# Mutating a minibinder against a BrnT family toxin

The binder covered a largely aromatic surface on its target, a bacterial BrnT family toxin, spanning the N-terminal loop, one side of a helix and neighbouring strands. All structures and binding outcomes here were predicted by computer, not measured.

Target sequence: MNFEGFEWDNGNKEKNLIKHDVTRDEVEEVFYNKVKYRRANNSRYHLFGQTAAGRCLFVVFEFKSTLVRVISARDMTQKERRYYDQK

Starting binder, 69 residues: MLEVYAEVIERLSKSKNPKIRKLAKYAYIFLRFVKFLVEFGDYKKAKKVLKVVKMLLDEALKIEDELNQ

Predicted starting complex, target first:
Amino acid sequence: MNFEGFEWDNGNKEKNLIKHDVTRDEVEEVFYNKVKYRRANNSRYHLFGQTAAGRCLFVVFEFKSTLVRVISARDMTQKERRYYDQK
Amino acid sequence: MLEVYAEVIERLSKSKNPKIRKLAKYAYIFLRFVKFLVEFGDYKKAKKVLKVVKMLLDEALKIEDELNQ
């Protein structure tokens, strides 16, 4: 479907759950709530955000064609949380 | 210009139709990414992502029109 927003396939759909106990729903929530973006390189971006429940995640993603592809998502470190909390 | 997209997104986000709300949700996510790309100075990618915002909103408006018939 051309209107899915996110690309989830066998390569990434369970990776963050297995590695970091982060669900796809939590990842998508993070993009919707309070976010800070930072460019990682020419093709990848960092996102700092919160789930609806307030869980603070660090997400690496790329924009492929018309969709966001999540590369990794995990809990923020202490340093990352300080960056996220800055005005 | 981006304010017009934001206004449409806000209105559609309050729709009783869950398909329309989902499209508005993704459009909101992408519009904020557009704003970041503009601030960063990556206007080429910002333009590409903005087309996706427009595509999502056009589909939501199409569904809304069909429901009013």
């Amino acid at each position: 479907m051309n209107f899915e927003g996110f690309e989830w396939d066998n390569g990434n759909k369970e990776k963050n759950l297995i590695k970091h106990d982060v669900t796809r729903d939590e990842v998508e929530e993070v993009f919707y709530n309070k976010v800070k973006y930072r460019r990682a390189n020419n093709s990848r971006y960092h996102l700092f955000g919160q789930t609806a429940a307030g869980r603070c995640l660090f997400v690496v993603f790329e924009f492929k064609s018309t969709l966001v592809r999540v590369i990794s998502a995990r809990d923020m470190t202490q340093k990352e949380r300080r960056y996220y909390d800055q005005k | 210009m981006l304010e017009v997209y934001a206004e449409v997104i806000e209105r559609l986000s309050k729709s009783k139709n869950p398909k329309i709300r989902k499209l508005a949700k993704y459009a909101y996510i992408f519009l904020r990414f557009v704003k970041f790309l503009v601030e960063f100075g990556d206007y080429k990618k910002a333009k590409k992502v903005l087309k996706v915002v427009k595509m999502l909103l056009d589909e939501a408006l199409k569904i809304e029109d069909e429901l009013n018939q």

The binder met this surface with helices 2 and 3. Each design added mutations to the best binder so far, called the reference, and was compared with it.

1. Predicted binding verdict, F36L and V52T in the binder: much worse. On helix 2, F36 had lain against target Y37, R38, R39 and Y45, whereas the smaller leucine reached only the tyrosines. On helix 3, the more polar T52 traded target F63 for F3. Either loss could have mattered.

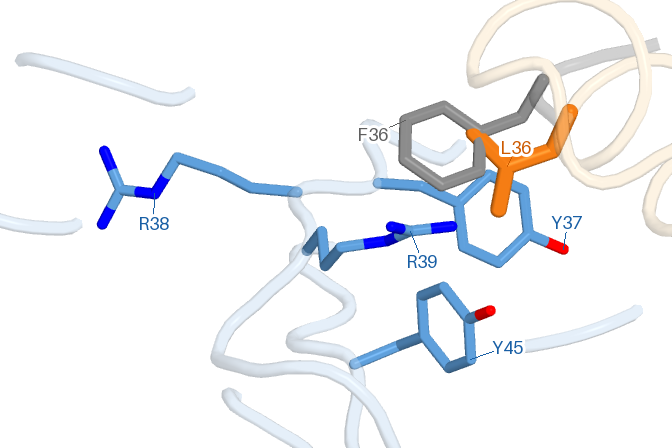
F36L beside target Y37, R38, R39 and Y45, with the old side chain gray, the new one orange and target residues blue. Dashes in these pictures mark polar contacts in a single prediction; the text counts only contacts that most of the models share.

2. The F36W and M55E design was compared with the reference, and its predicted binding was better. W36 kept the same partners, perhaps covering them more fully with its larger ring. Position 55 shifted from target F3 to M1, which binder L56 also reached. Neither mutation could be credited alone, and both were carried forward.

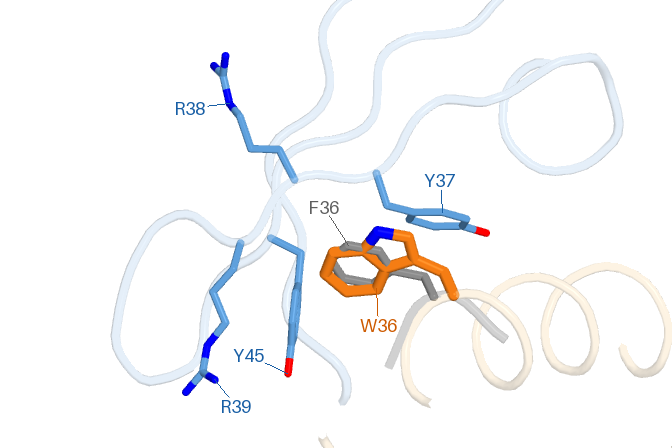
F36W with target Y37, R38, R39 and Y45.

3. Bottom line on Y28F, F33Y and E55D: much poorer predicted binding. The binder could not be placed reliably. Previously, Y28 had touched target Y32, E55 had met target M1, and F33 had sat among target Y37, Y45, F61 and F63. An added hydroxyl may have suited that aromatic pocket poorly.

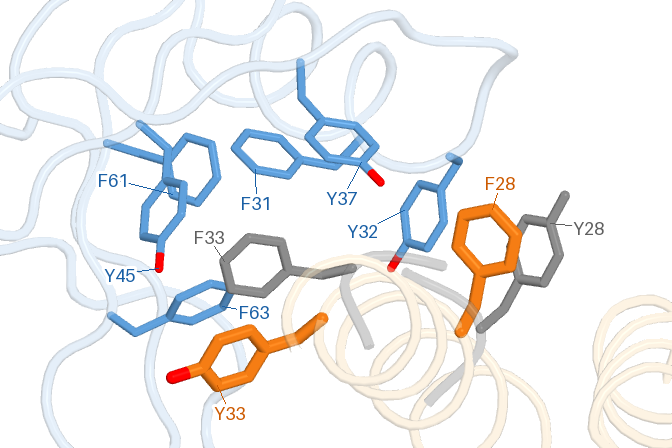
F33Y and Y28F with target Y32, Y37, Y45, F61 and F63.

4. For L37M and F40M, the verdict was worse predicted binding. L37 had rested on target Y45 and F40 on target R39, but the flexible methionines only grazed this patch, suggesting a looser fit.

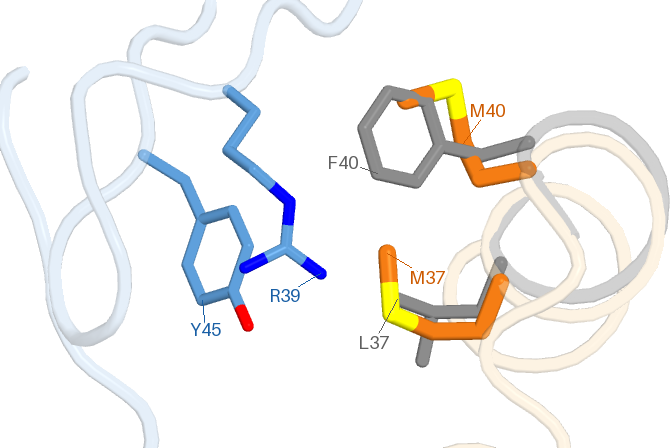
L37M and F40M beside target R39 and Y45.

5. Set against the reference, the Y26M and E55M design was predicted to bind far worse. M26 stayed against target G5 and F6 but lacked the tyrosine's hydrogen bonds to target E28 and the E4 backbone. M55 still touched target M1. Elsewhere, binder F33 lost target F63 and binder L56 lost target M1, so the cost may have been spread out.

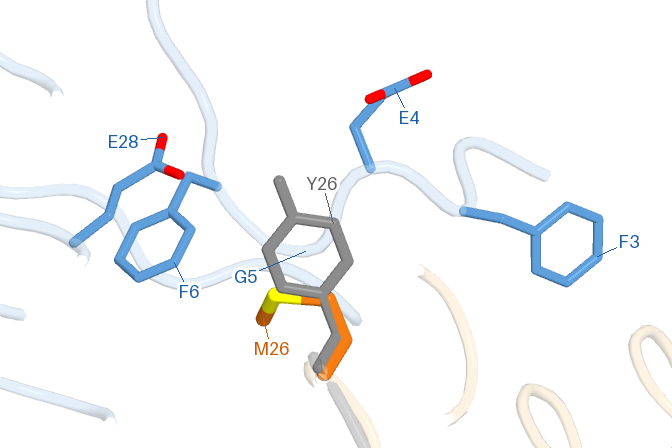
Y26M near target E4, G5, F6 and E28.

6. The bottom line for F33V and W36M was much weaker modelled binding. Valine reached only target F63 in the aromatic pocket. M36 gained target F61 and F63 while leaving R38 and R39, apparently a poor substitute for two large rings.

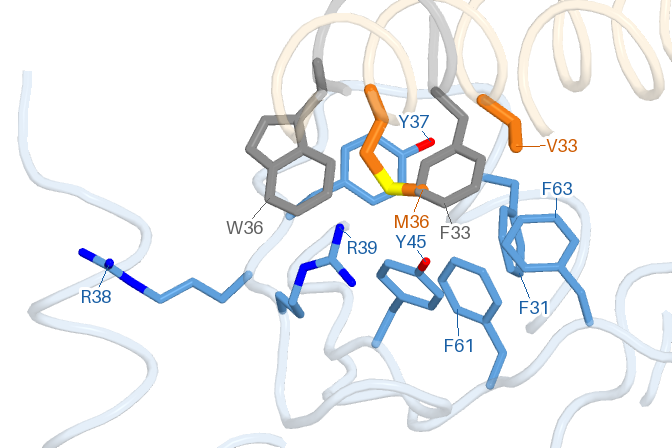
W36M and F33V with target Y37, R38, R39, Y45, F61 and F63.

7. The computed verdict on Y28F and E59W: binding worsened greatly. F28 still met target Y32, but W59 left target F3 and only brushed N2 and E4. Binder L23, E55 and L56 also lost contacts with that N-terminal loop, which may have outweighed a new salt bridge from binder K19 to target E4.

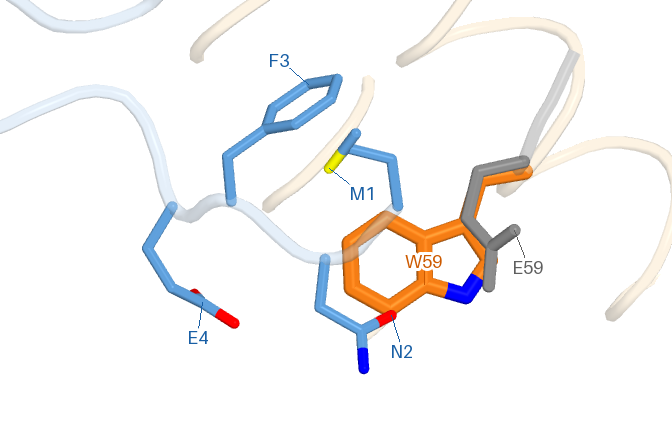
E59W beside target M1, N2, F3 and E4.

8. The I29V and R32E design was weighed against the reference, and its predicted binding was far worse. No dependable complex emerged. I29 had nestled against target F6, F31 and Y32, while R32 had hydrogen-bonded to the backbone of target F31, Y32 and N33. Glutamate cannot donate such bonds to carbonyl oxygens and valine fills less space, so both were plausible causes.

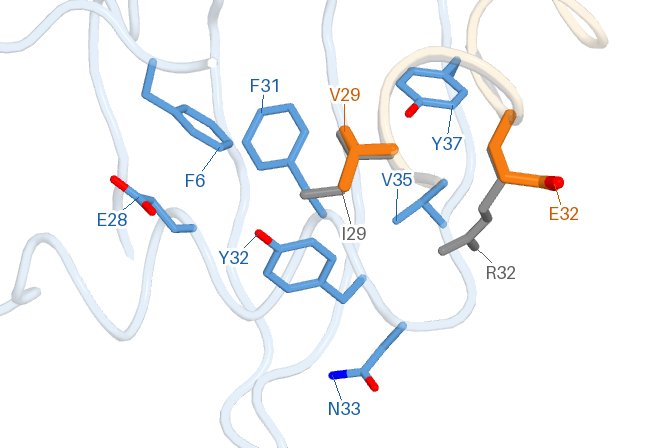
I29V and R32E with target F6, F31, Y32 and N33.

9. Bottom line on F33H and L56M: a large drop in expected binding. The binder's placement was uncertain, leaving only the old contacts as clues. Polar histidine may have matched the aromatic pocket badly, and methionine replaced a leucine that had touched target M1 and F3.

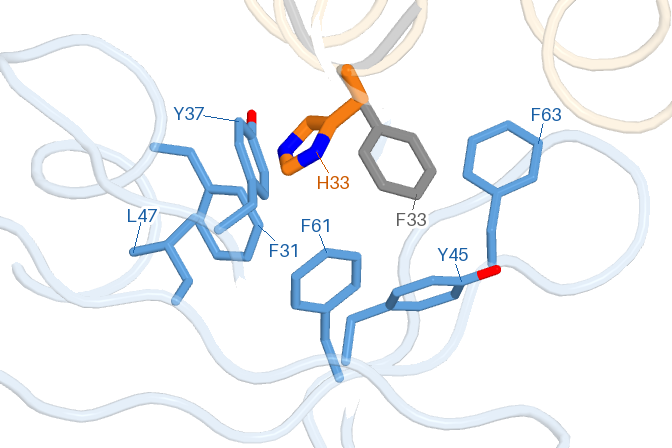
F33H, laid onto the earlier design's pose, among target Y37, Y45, F61 and F63.

10. Predicted binding verdict, Y26I and R32K: improved. Lysine, also a positively charged donor, preserved the hydrogen bonds to the backbone of target F31, Y32 and N33. I26 touched target E4 and G5 but gave up F6 and the tyrosine's hydrogen bonds. The contacts did not explain the gain, but they showed those bonds at position 26 to be dispensable here. This design became the reference.

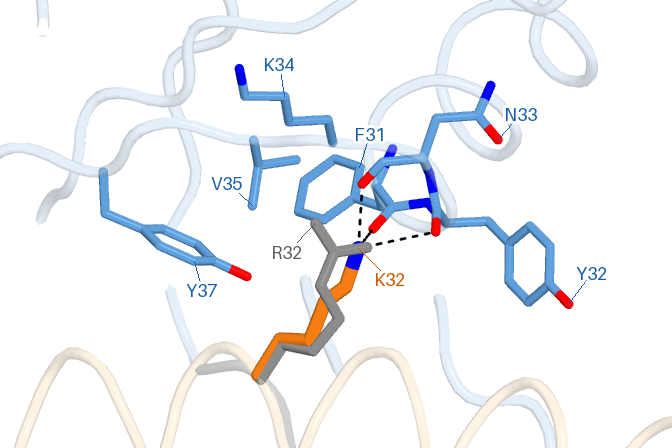
R32K beside target F31, Y32 and N33.

11. Compared with the reference, the L23M and V52L design had worse computed binding. M23 kept target F3, while L52 kept target F63 and T66 but lost M1. Binder F30 and L37 parted from target V68 and Y45, respectively, perhaps because the longer side chains nudged the helices.

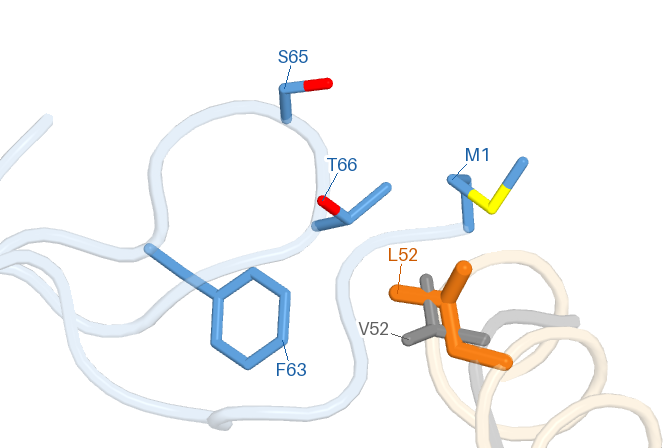
V52L near target M1, F63, S65 and T66.

12. The upshot of K22L and E55F was far poorer predicted binding. Leucine could not keep the salt bridge between K22 and target E4, and phenylalanine put a rigid ring where E55 had met target M1. Without a trustworthy arrangement of the chains, the cause stayed open.

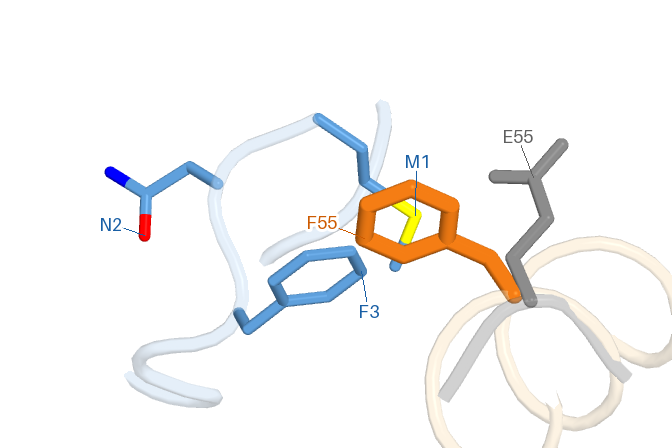
E55F, overlaid on the earlier design's pose, beside target M1, N2 and F3.

13. For I26K and F30T, the modelled verdict was much worse binding. The binder found no convincing position. I26 had lain along target E4 and G5, and F30 against target G5, F63 and V68. A charged residue and a small polar one probably removed useful nonpolar surface.

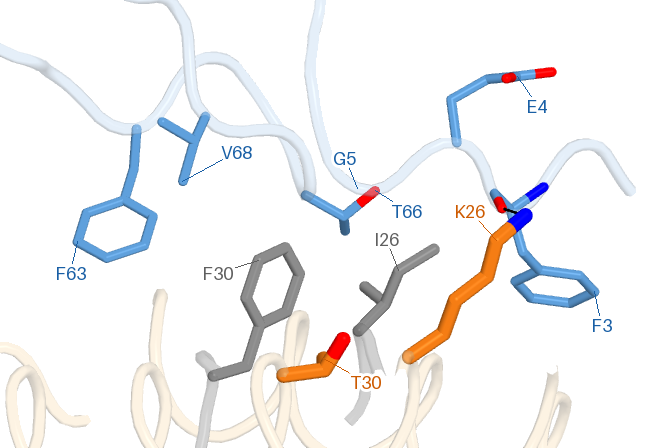
I26K and F30T with target E4, G5, F63 and V68.

14. The F40E, K47A and V49I design was assessed against the reference and predicted to bind better. I49 stayed on target F63, possibly fitting more snugly with its extra carbon. Position 40 lost its contact with target R39, though glutamate might have attracted that arginine from a distance. Position 47 had no lasting target contact before or after. All three were carried forward, their separate effects unknown.

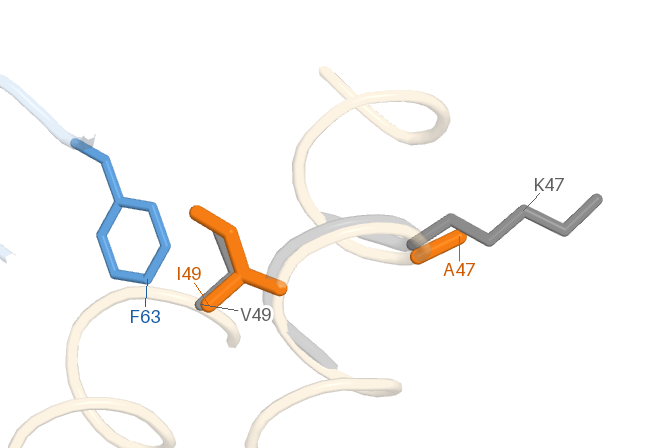
V49I and K47A with target F63.

15. Bottom line on F33W, W36L and I49W: much poorer computed binding. No reliable complex was obtained. Tryptophans at 33 and 49 may have crowded their shared partner, target F63, while leucine offered less surface to the patch that W36 had covered.

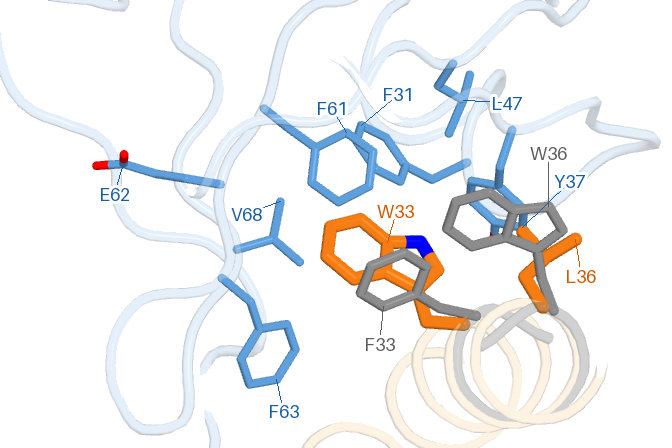
F33W and W36L, laid onto the earlier design's pose, with target Y37, F61 and F63.

16. The verdict on L23F and E59D was that predicted binding worsened. F23 retained target F3, but the shorter D59 moved from target F3 to M1. Binder V52, E55 and L56 all lost target M1, suggesting that helix 3 held the N-terminus less well.

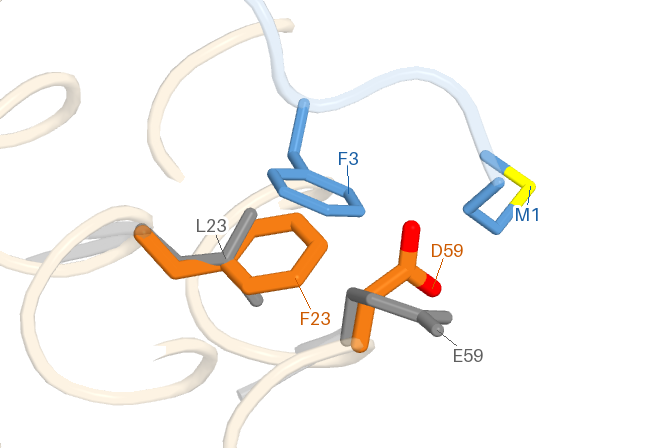
L23F and E59D beside target M1 and F3.

17. Next to the reference, the I29L, F33L and L56F design was expected to bind far worse. Its binding geometry was unresolved. The original residues had met the target's helix, aromatic pocket and N-terminal loop, respectively. All the replacements were hydrophobic, so shape probably mattered too.

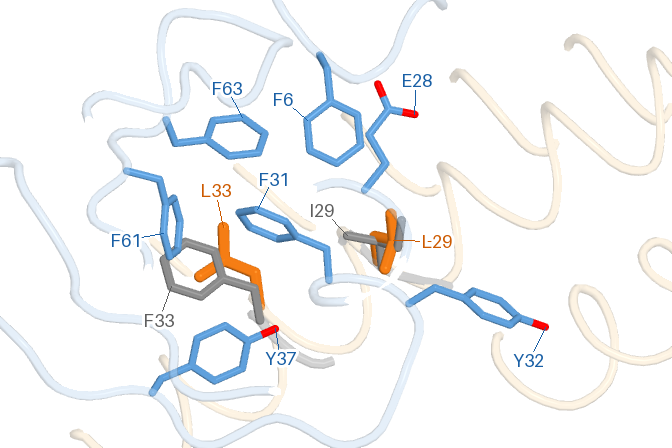
I29L and F33L, overlaid on the earlier design's pose, with target F6, F31, Y32, Y37, F61 and F63.

18. The bottom line for I26R and F33W was much weaker predicted binding. Again the binder could not be positioned with confidence. Tryptophan may have been too large for the pocket that held F33, although the arginine, replacing I26 beside target E4 and G5, could also have contributed.

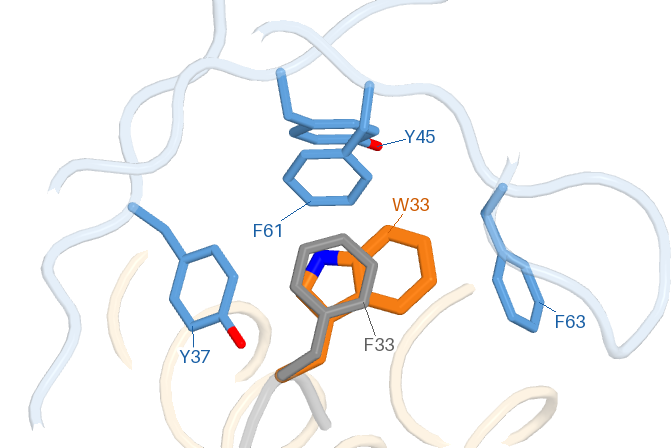
F33W among target Y37, Y45, F61 and F63.

Design 14 was the best overall, with a confidently modelled interface and far better predicted binding than the start. It carried Y26I, R32K, F36W, F40E, K47A, V49I and M55E.

Final sequence: MLEVYAEVIERLSKSKNPKIRKLAKIAYIFLKFVKWLVEEGDYKKAAKILKVVKELLDEALKIEDELNQ

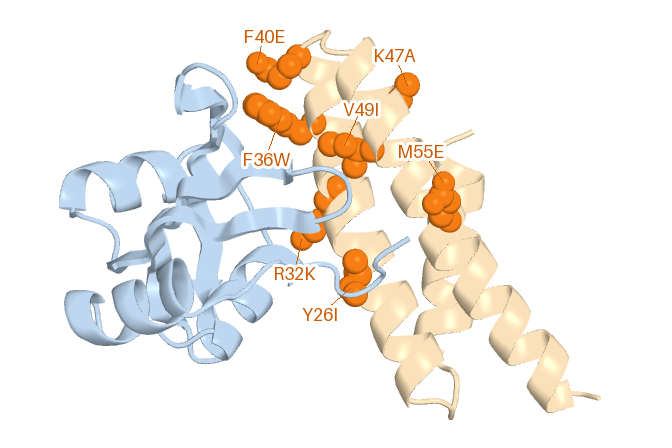
The final complex, with the target pale blue, the binder pale orange and side chains that differ from the start as orange spheres.

The predictions favored an aromatic centre on binder helix 2: F33 among target Y37, Y45, F61 and F63, a broad ring such as W36 across target Y37 to R39, and F30 against target F63 and V68. Beside it, they favored I29 at the target's helix and a positive hydrogen-bond donor, lysine or arginine, at 32. Position 26 accepted tyrosine or isoleucine. On helix 3, the best design set branched nonpolar I49 on target F63, while V52, E55, L56 and E59 together covered target M1 and F3.

The changes to avoid, by these predictions, were replacing F33, shrinking the rings at 30 or 36, reversing the charge at 32 and adding aromatic bulk near the target's N-terminus. Because mutations always came in groups, each of these preferences remained an inference.